# A nanobody against a Mycobacteriales enoyl-CoA hydratase

Our target is an enoyl-CoA hydratase from Mycobacteriales, possibly a single domain of it: MNHVRTQDFSVIRCASADGIRHIQLSDAERNNTLGPQMVMELRTAIEKSTASETLLFSAEGRNFCAGGDHDELAKLSTDEFRAYVTGLKSLFGEILTASPSVVCVQRAAVGGGAELALRADLILAGDDAYFQFPQLSVGARVGAETLALLISRVGLGKARRWCLTGERIDAPSALKAGLIDDVVEPSELLSVGTDLAKKLAELSGAGVSRFKSTVNSLIVPADHSGIAVR

Our starting binder is a nanobody of 120 residues: EVQLVESGGGLVQAGGSLRLSCAASGFTLSNSNAYWYRQAPGKEREWVAAIVFGGYPYYADSVKGRFTISRDNSKNTVYLQMNSLKPEDTAVYYCNVLVFIDEFDITDYWGQGTQVTVSS

In silico complex, binder last:
Amino acid sequence: MNHVRTQDFSVIRCASADGIRHIQLSDAERNNTLGPQMVMELRTAIEKSTASETLLFSAEGRNFCAGGDHDELAKLSTDEFRAYVTGLKSLFGEILTASPSVVCVQRAAVGGGAELALRADLILAGDDAYFQFPQLSVGARVGAETLALLISRVGLGKARRWCLTGERIDAPSALKAGLIDDVVEPSELLSVGTDLAKKLAELSGAGVSRFKSTVNSLIVPADHSGIAVR
Amino acid sequence: EVQLVESGGGLVQAGGSLRLSCAASGFTLSNSNAYWYRQAPGKEREWVAAIVFGGYPYYADSVKGRFTISRDNSKNTVYLQMNSLKPEDTAVYYCNVLVFIDEFDITDYWGQGTQVTVSS
């Protein structure tokens, strides 16, 4: 099957097979930064998935996703930056509310990259993976939606510590705290993730949709999640 | 009431310098992105410089090396130091600040502009 038959993607690759929509970050030279092009292409790939498909996210190259690139984002006009933020909100919301999802993380998931991984239903990591929430150290914010997901997984204490220190969280520590669901050998990461996605694809779509809606309503307040007004 | 007030514009000979100020009231600049734009008569508004949260400055190629953007958080003010001015720098200069209300909820404010005229 040709991974890019119907759309000319530049920073991702995707394919559908066996009830799985596999979406692979493929901008390895830039550490798969979550820039405007990446956001747009990820949204397109999710939009083109069918309701019966389980989403499988993975990344090519050394790192999963280094988050936003400050140099690239600073060059955006105000209107372009607003469009970027709106697109990012839509992407994260679509992952939270769409078909079941599994994310496979190798090495770095940093800032927006960690936030992206947190939107998946199930998070698998290679034993070489690490997570980092450095937003406060660079004068940025960790949004309320991300904080709600993080606190729900690891509790208030770990969530505060990690965001305040910006410390690197290795895979064993992430698993112990509940940030991720499993740790595997890097060479087996994609195959284990694929098998898990196949299991999710066997579930009733309506049942899963209701389950996710209920979970999200208990954890993430509707449409007004996280007001950081100054 | 939220306000951005630019000042420091004027008439200057080519090769001269001006310092523009943008004083903000009604919100705090420290967690915002600040921009300078300019618009010459009959032309589209163009981006000149930015200072993002974290304090890193960025510049359009046409002004790099000649202009310096800075921010003084204690005075809630953004500055644009313009050196080695050229006639093509003649424009109305606008301050624009993008403020995060929430992770995904942003708004921006514009100043009224200040005229810079560089005579040959």

The site is largely helical, running from the target's His70 to Phe92, with a loop around Val138 to Gly143 beside it. The nanobody's CDR2 rests near target Ala74, while CDR3 lies along Thr78, Phe81 and Arg82 and reaches Phe92. Both chains are numbered sequentially, without an antibody numbering scheme.

All the structures and mutation effects we discuss are computed by a model, not measured. Each step is made on the best design so far, the working design, and judged against it.

## The helical face around Thr78 and Ala74

We begin in CDR3 with T107W, which comes out behind in the prediction. The binder's Thr107 only grazes target Arg82, and with tryptophan the model cannot place the nanobody confidently. Perhaps the large ring disturbs the loop, but we have no contacts to confirm that. Threonine stays.

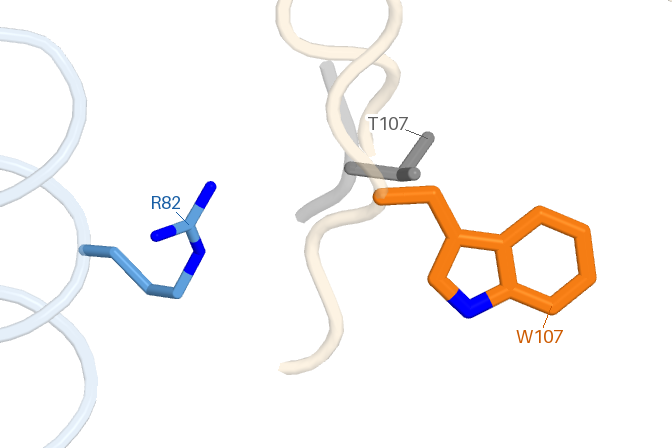
T107W beside target Arg82, with the old side chain in gray, the new one in orange and the target in blue. Dashes in these pictures mark polar contacts in a single prediction; a bond that most other predictions lack is treated as absent in the text.

Next is N96Y, and the nanobody is less likely to bind, by the model. Its Asn96, in CDR3, packs against target Thr78 and hydrogen-bonds to it. Tyrosine leaves no reliable pose, plausibly because its ring cannot fit where a short amide does. We keep asparagine.

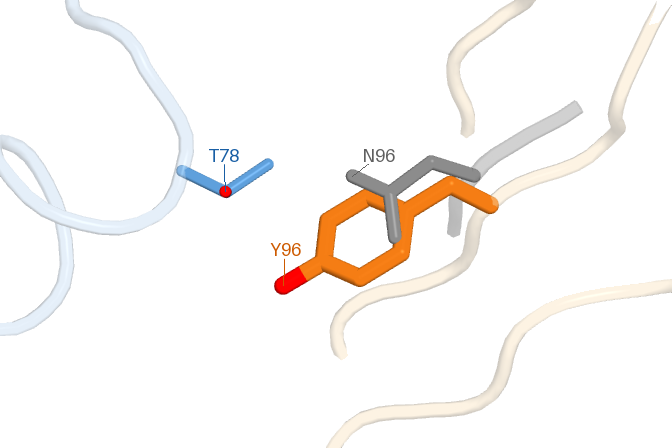
N96Y next to the target's Thr78.

With V52I, in CDR2, the modelled interaction gets stronger. Isoleucine rests on target Ala74 just as valine does, while the binder's neighbouring Phe53 gives up target Gly139 and gains His70 and Leu73. The extra carbon may settle CDR2 against this nonpolar stretch of helix. Ile52 joins the working design.

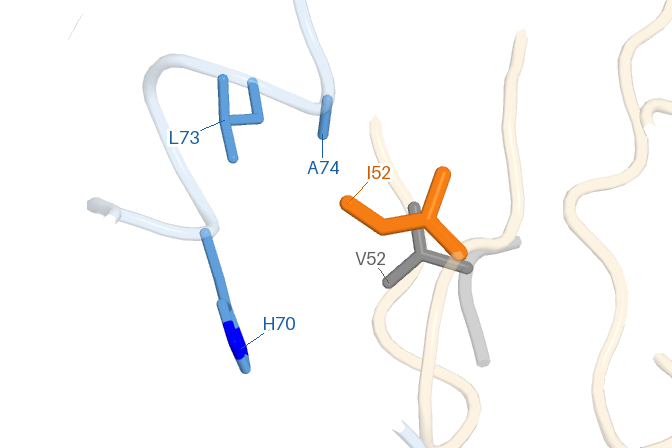
V52I with target His70, Leu73 and Ala74.

Back at position 96, N96Q is predicted to bind more weakly. Glutamine preserves both the packing and the hydrogen bond with target Thr78, but the binder's Ile106 loses target Val85. Together with the tyrosine result, this suggests that a longer side chain here upsets the fit, even with the same chemistry. Asn96 remains.

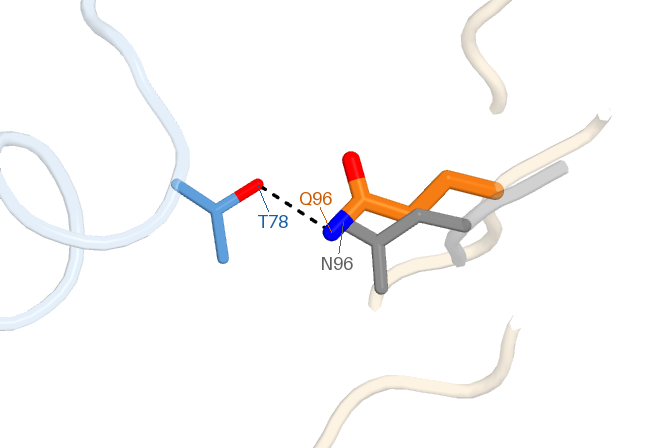
N96Q beside target Thr78.

## The CDR3 tip and the CDR2 aromatics

F100L is expected to be a weaker binder. The nanobody's Phe100 lies against target Phe81 and Arg141, and its backbone hydrogen-bonds to that arginine. With leucine, the pose becomes uncertain. A flat ring can suit both an aromatic partner and an arginine, so being hydrophobic may not be enough here. We keep phenylalanine.

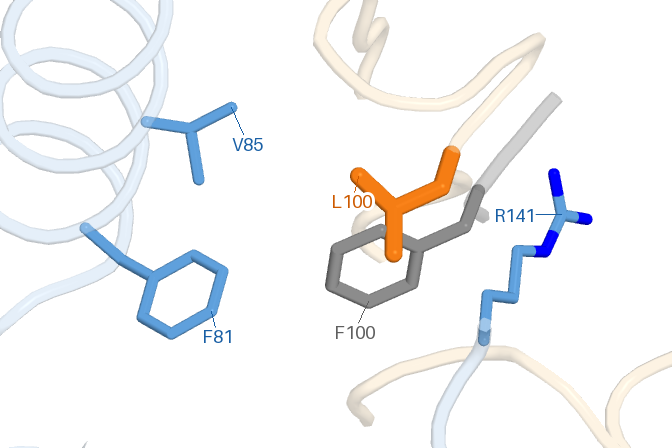
F100L among target Phe81, Val85 and Arg141.

The next step pairs Y35M/E103T, and the design falls far behind in the prediction. The binder's Tyr35, in CDR1, only brushes target Leu76, Thr78 and Phe81. Its Glu103, although close to the like charge of target Glu115, forms a salt bridge with Arg119, hydrogen-bonds to Thr146 and packs on Gly143.

The double mutant has no trustworthy pose. Losing the glutamate's polar contacts could explain this, but so could removing a tyrosine that supports the nanobody's own loops. We cannot separate the two, and we take neither.

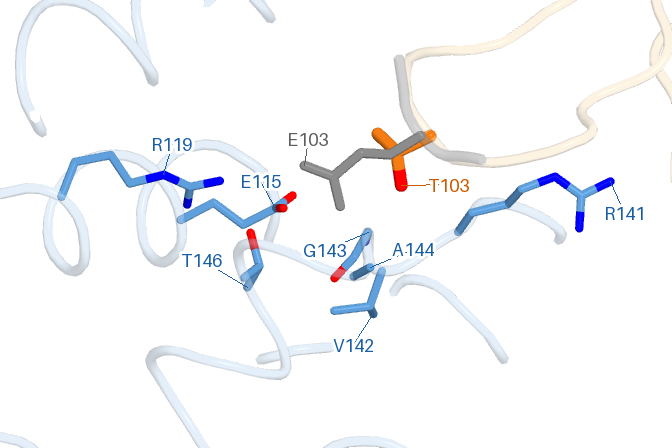
E103T amid target residues including Glu115, Arg119, Gly143 and Thr146.

D102E leaves predicted binding about where it is. The binder's Asp102 is only just within reach of target His224, and the longer glutamate brings its negative charge near target Asp223. That looks unfavorable, yet has little effect, perhaps because this is the rim of the interface. Aspartate stays.

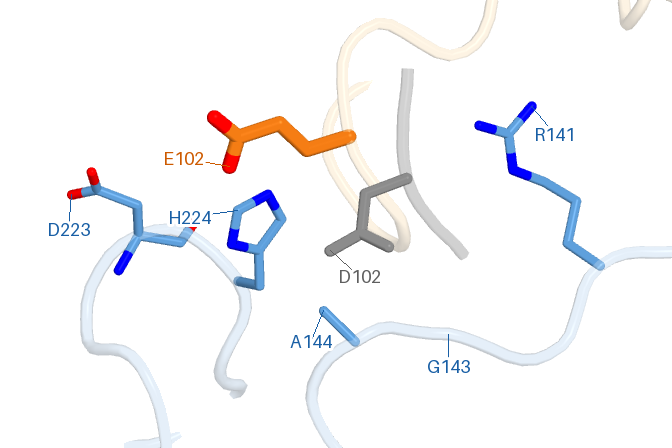
D102E near target residues including Asp223 and His224.

Now we move a hydroxyl within CDR2, using F53Y/Y58F, and the modelled interaction gets weaker. Binder position 53 keeps target His70 and Ala140 but trades Leu73 for Gly139. Position 58 still packs on target Asp71 and Ala74 and adds His70, though phenylalanine cannot make tyrosine's hydrogen bond to Asp71.

Farther away, the binder's Tyr37 loses a hydrogen bond to target Thr78, and its Glu103 loses the salt bridge to Arg119. The whole nanobody may be shifting, and we cannot assign that to either mutation alone. The pair is set aside.

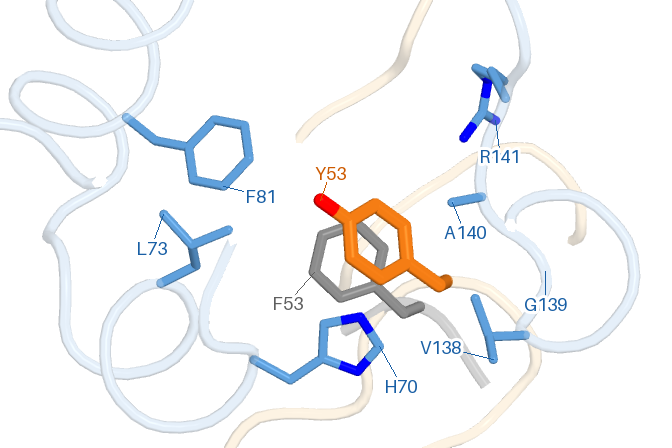
F53Y with target residues including His70, Leu73, Gly139 and Ala140.

Removing a charge with D102S makes no real difference to the prediction. Serine has no lasting contact with the target. Elsewhere, the binder's Trp47 gains target Lys75 and its Ile52 gains Leu73, while its Tyr37 loses a hydrogen bond to Thr78. Position 102 appears to contribute little, and we leave it as aspartate.

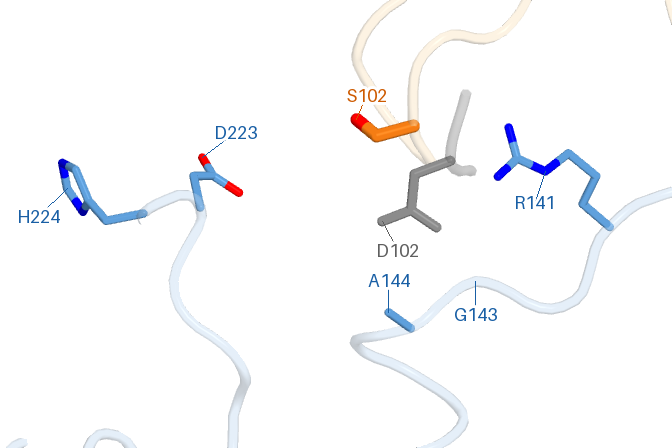
D102S near target residues including Arg141, Asp223 and His224.

Then comes F53Y/I106L, which is predicted to bind much more tightly. The binder's Tyr53 holds target His70 and Ala140 and now reaches Phe81 in place of Leu73. In CDR3, Leu106 covers target Arg82 and Val85, as isoleucine does. The binder's Ile52 picks up target Leu73, its Tyr35 settles on Thr78, and its Tyr58 exchanges packing on Asp71 for Lys75.

A closer fit along the helical face is a reasonable inference. Still, F53Y also appears in a pair that comes out behind, and neither mutation is tested alone, so the credit belongs to the combination. Both enter the working design.

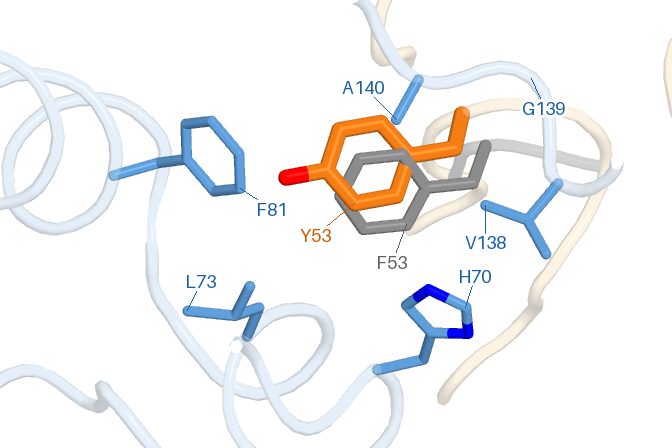
F53Y with target residues including His70, Leu73, Phe81 and Ala140.

With T107V, the nanobody is about as likely to bind as before, by the model. Valine is close to threonine in shape and has the same glancing contact with target Arg82. The binder gains packing on target His70, Phe81 and Gly139, while its Gly54 and Tyr56 let go of Val138. The threonine hydroxyl seems dispensable, but with no gain we keep Thr107.

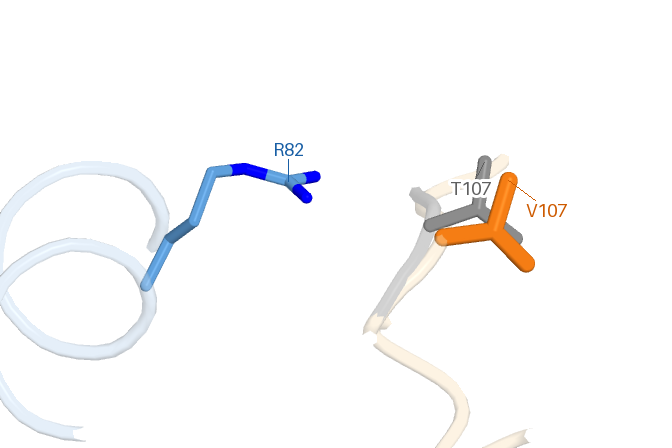
T107V beside the target's Arg82.

Y53D/D102E is expected to be a far weaker binder. Where the nanobody's Tyr53 packs on target His70, Phe81 and Ala140, aspartate merely skims Gly139 and Ala140. The binder's Tyr56 also loses target Val138, and its Leu106 loses packing on Arg82. New hydrogen bonds, from binder Glu102 to target His224 and from binder Glu103 to Thr146, do not compensate.

Since D102E alone is neutral in an earlier design, the likelier cause is position 53, where a short, charged side chain replaces a ring in largely nonpolar surroundings. Neither mutation is kept.

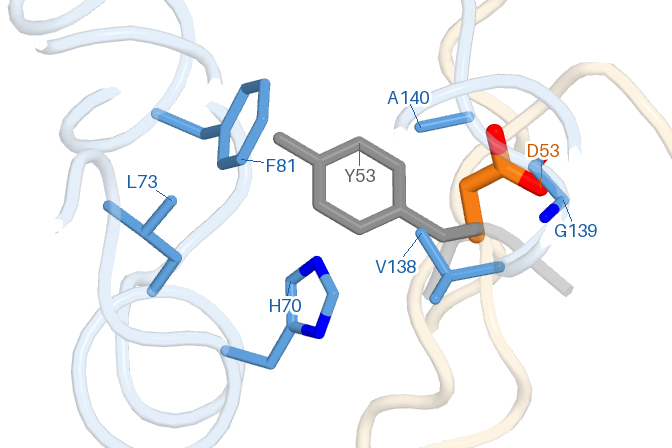
Y53D among target residues including His70, Phe81, Gly139 and Ala140.

## The CDR2 edge and the sides of CDR3

Y58G removes a side chain altogether, and it comes out ahead in the prediction. The binder's Tyr58 packs on target Ala74 and Lys75, whereas glycine hardly reaches Ala74. Now the framework's Trp47 packs on that lysine. The design also loses contact between its Asp102 and target His224, and brings its Lys64 near the like charge of Lys75.

Why should less side chain help? Possibly the space lets the framework approach the helix, although the contacts only partly explain the result. Gly58 goes into the working design.

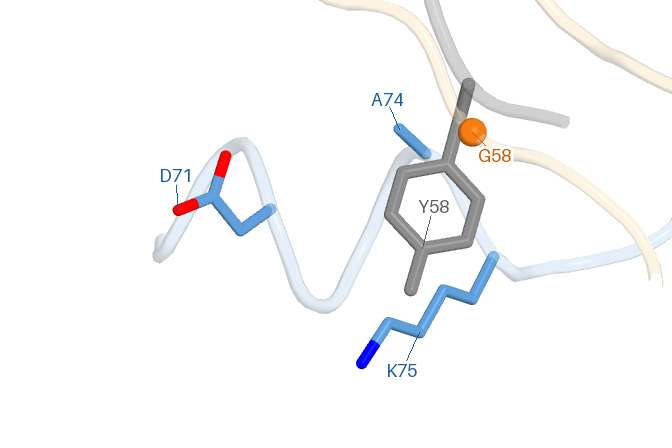
Y58G opposite target Asp71, Ala74 and Lys75.

In CDR3, L98F/T107S makes the modelled interaction weaker. The binder's Phe98 retains leucine's contacts with target Thr78 and Phe81 and adds Arg82, while Ser107 no longer touches the target consistently. The ring might crowd the helix, or serine might support the loop less well, but the contacts do not tell us which. We retain Leu98 and Thr107.

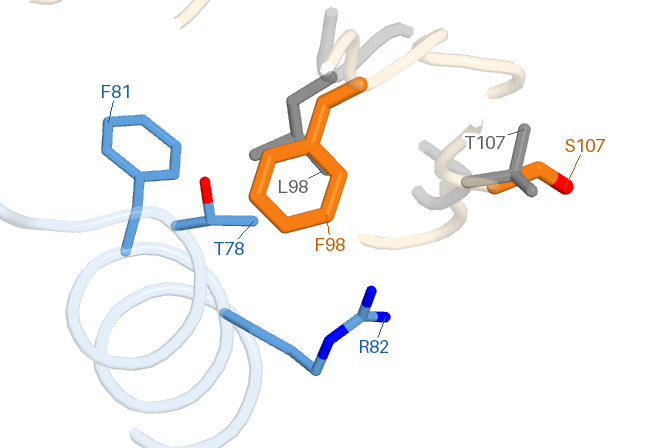
L98F/T107S with target Thr78, Phe81 and Arg82.

Adding a methyl group with G58A leaves the predicted strength essentially level. Alanine packs on target Ala74 and Lys75, and the binder's Lys64 is no longer close to Lys75. However, its Leu106 loses a backbone hydrogen bond to target Arg82. There seems to be room for a small side chain, without a net benefit, so glycine stays.

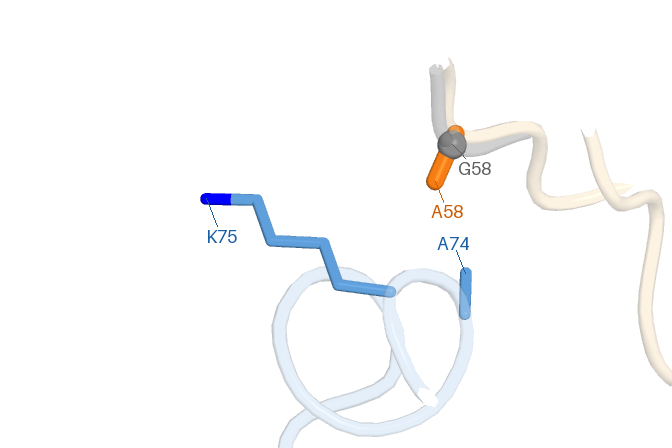
G58A facing target Ala74 and Lys75.

G58L is much less likely to bind, by the model. Leucine touches the same target residues as alanine, but the binder's Trp47 loses target Lys75, its Ile52 loses Leu73, and its Tyr56 loses Val138. The branched side chain may wedge this edge of the nanobody away from the helix. Shape probably matters along with size, since the larger, flat tyrosine seems less costly. We keep Gly58.

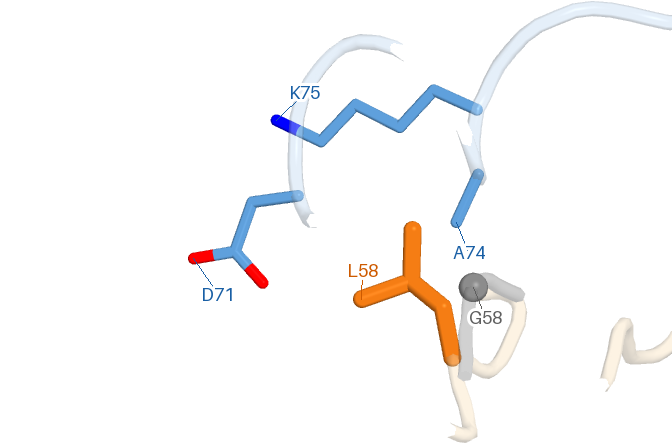
G58L facing target Asp71, Ala74 and Lys75.

D105V, in CDR3, has no appreciable effect on predicted binding. Neither aspartate nor valine keeps a contact with the target, which may be why even a switch from charged to hydrophobic goes unnoticed. Asp105 remains.

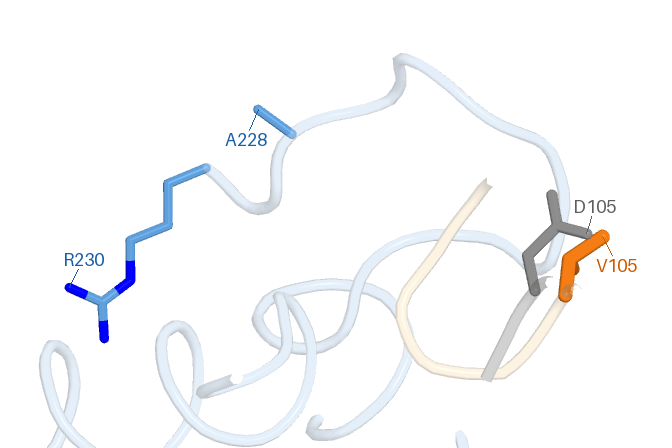
D105V near target Ala228 and Arg230.

## The whole complex

The best design carries V52I/F53Y/Y58G/I106L, and its sequence is: EVQLVESGGGLVQAGGSLRLSCAASGFTLSNSNAYWYRQAPGKEREWVAAIIYGGYPGYADSVKGRFTISRDNSKNTVYLQMNSLKPEDTAVYYCNVLVFIDEFDLTDYWGQGTQVTVSS

It is predicted to bind much more tightly than the starting nanobody, and the model is confident about its interface.

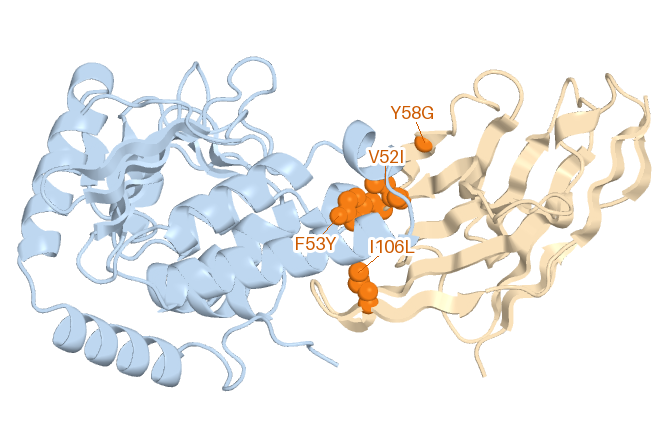
The final complex, with the target in pale blue, the binder in pale orange and the side chains that differ from the start as orange spheres.

## What this target wants

The predictions favor close packing along the helical face, with short polar contacts at target Thr78. The binder's Asn96 and Tyr37 hydrogen-bond to that threonine, and its Leu98 spans Thr78 and Phe81. An aromatic ring is preferred at binder position 100, against target Phe81 and Arg141. The binder's Leu106 covers target Arg82 and Val85. Its Phe104 lies on target Val85, Leu88, Lys89 and Phe92, and its Asp108 pairs with Arg82, though, like Tyr37, these two are never varied.

In CDR2, the model favors isoleucine at 52, on target Leu73 and Ala74, and a ring at 53, against His70, Phe81 and Ala140, with tyrosine coming out ahead when paired with Leu106. Position 58 does best as glycine or alanine. Binder positions 102 and 105 tolerate the substitutions tried, with little to gain.

The predictions argue against longer side chains at binder position 96, leucine at 58 or 100, tryptophan at 107, replacing Tyr35 and Glu103 together and, probably, aspartate at 53. Above all, they favor side chains that let their neighbours stay seated on the target, even when that means making fewer contacts themselves.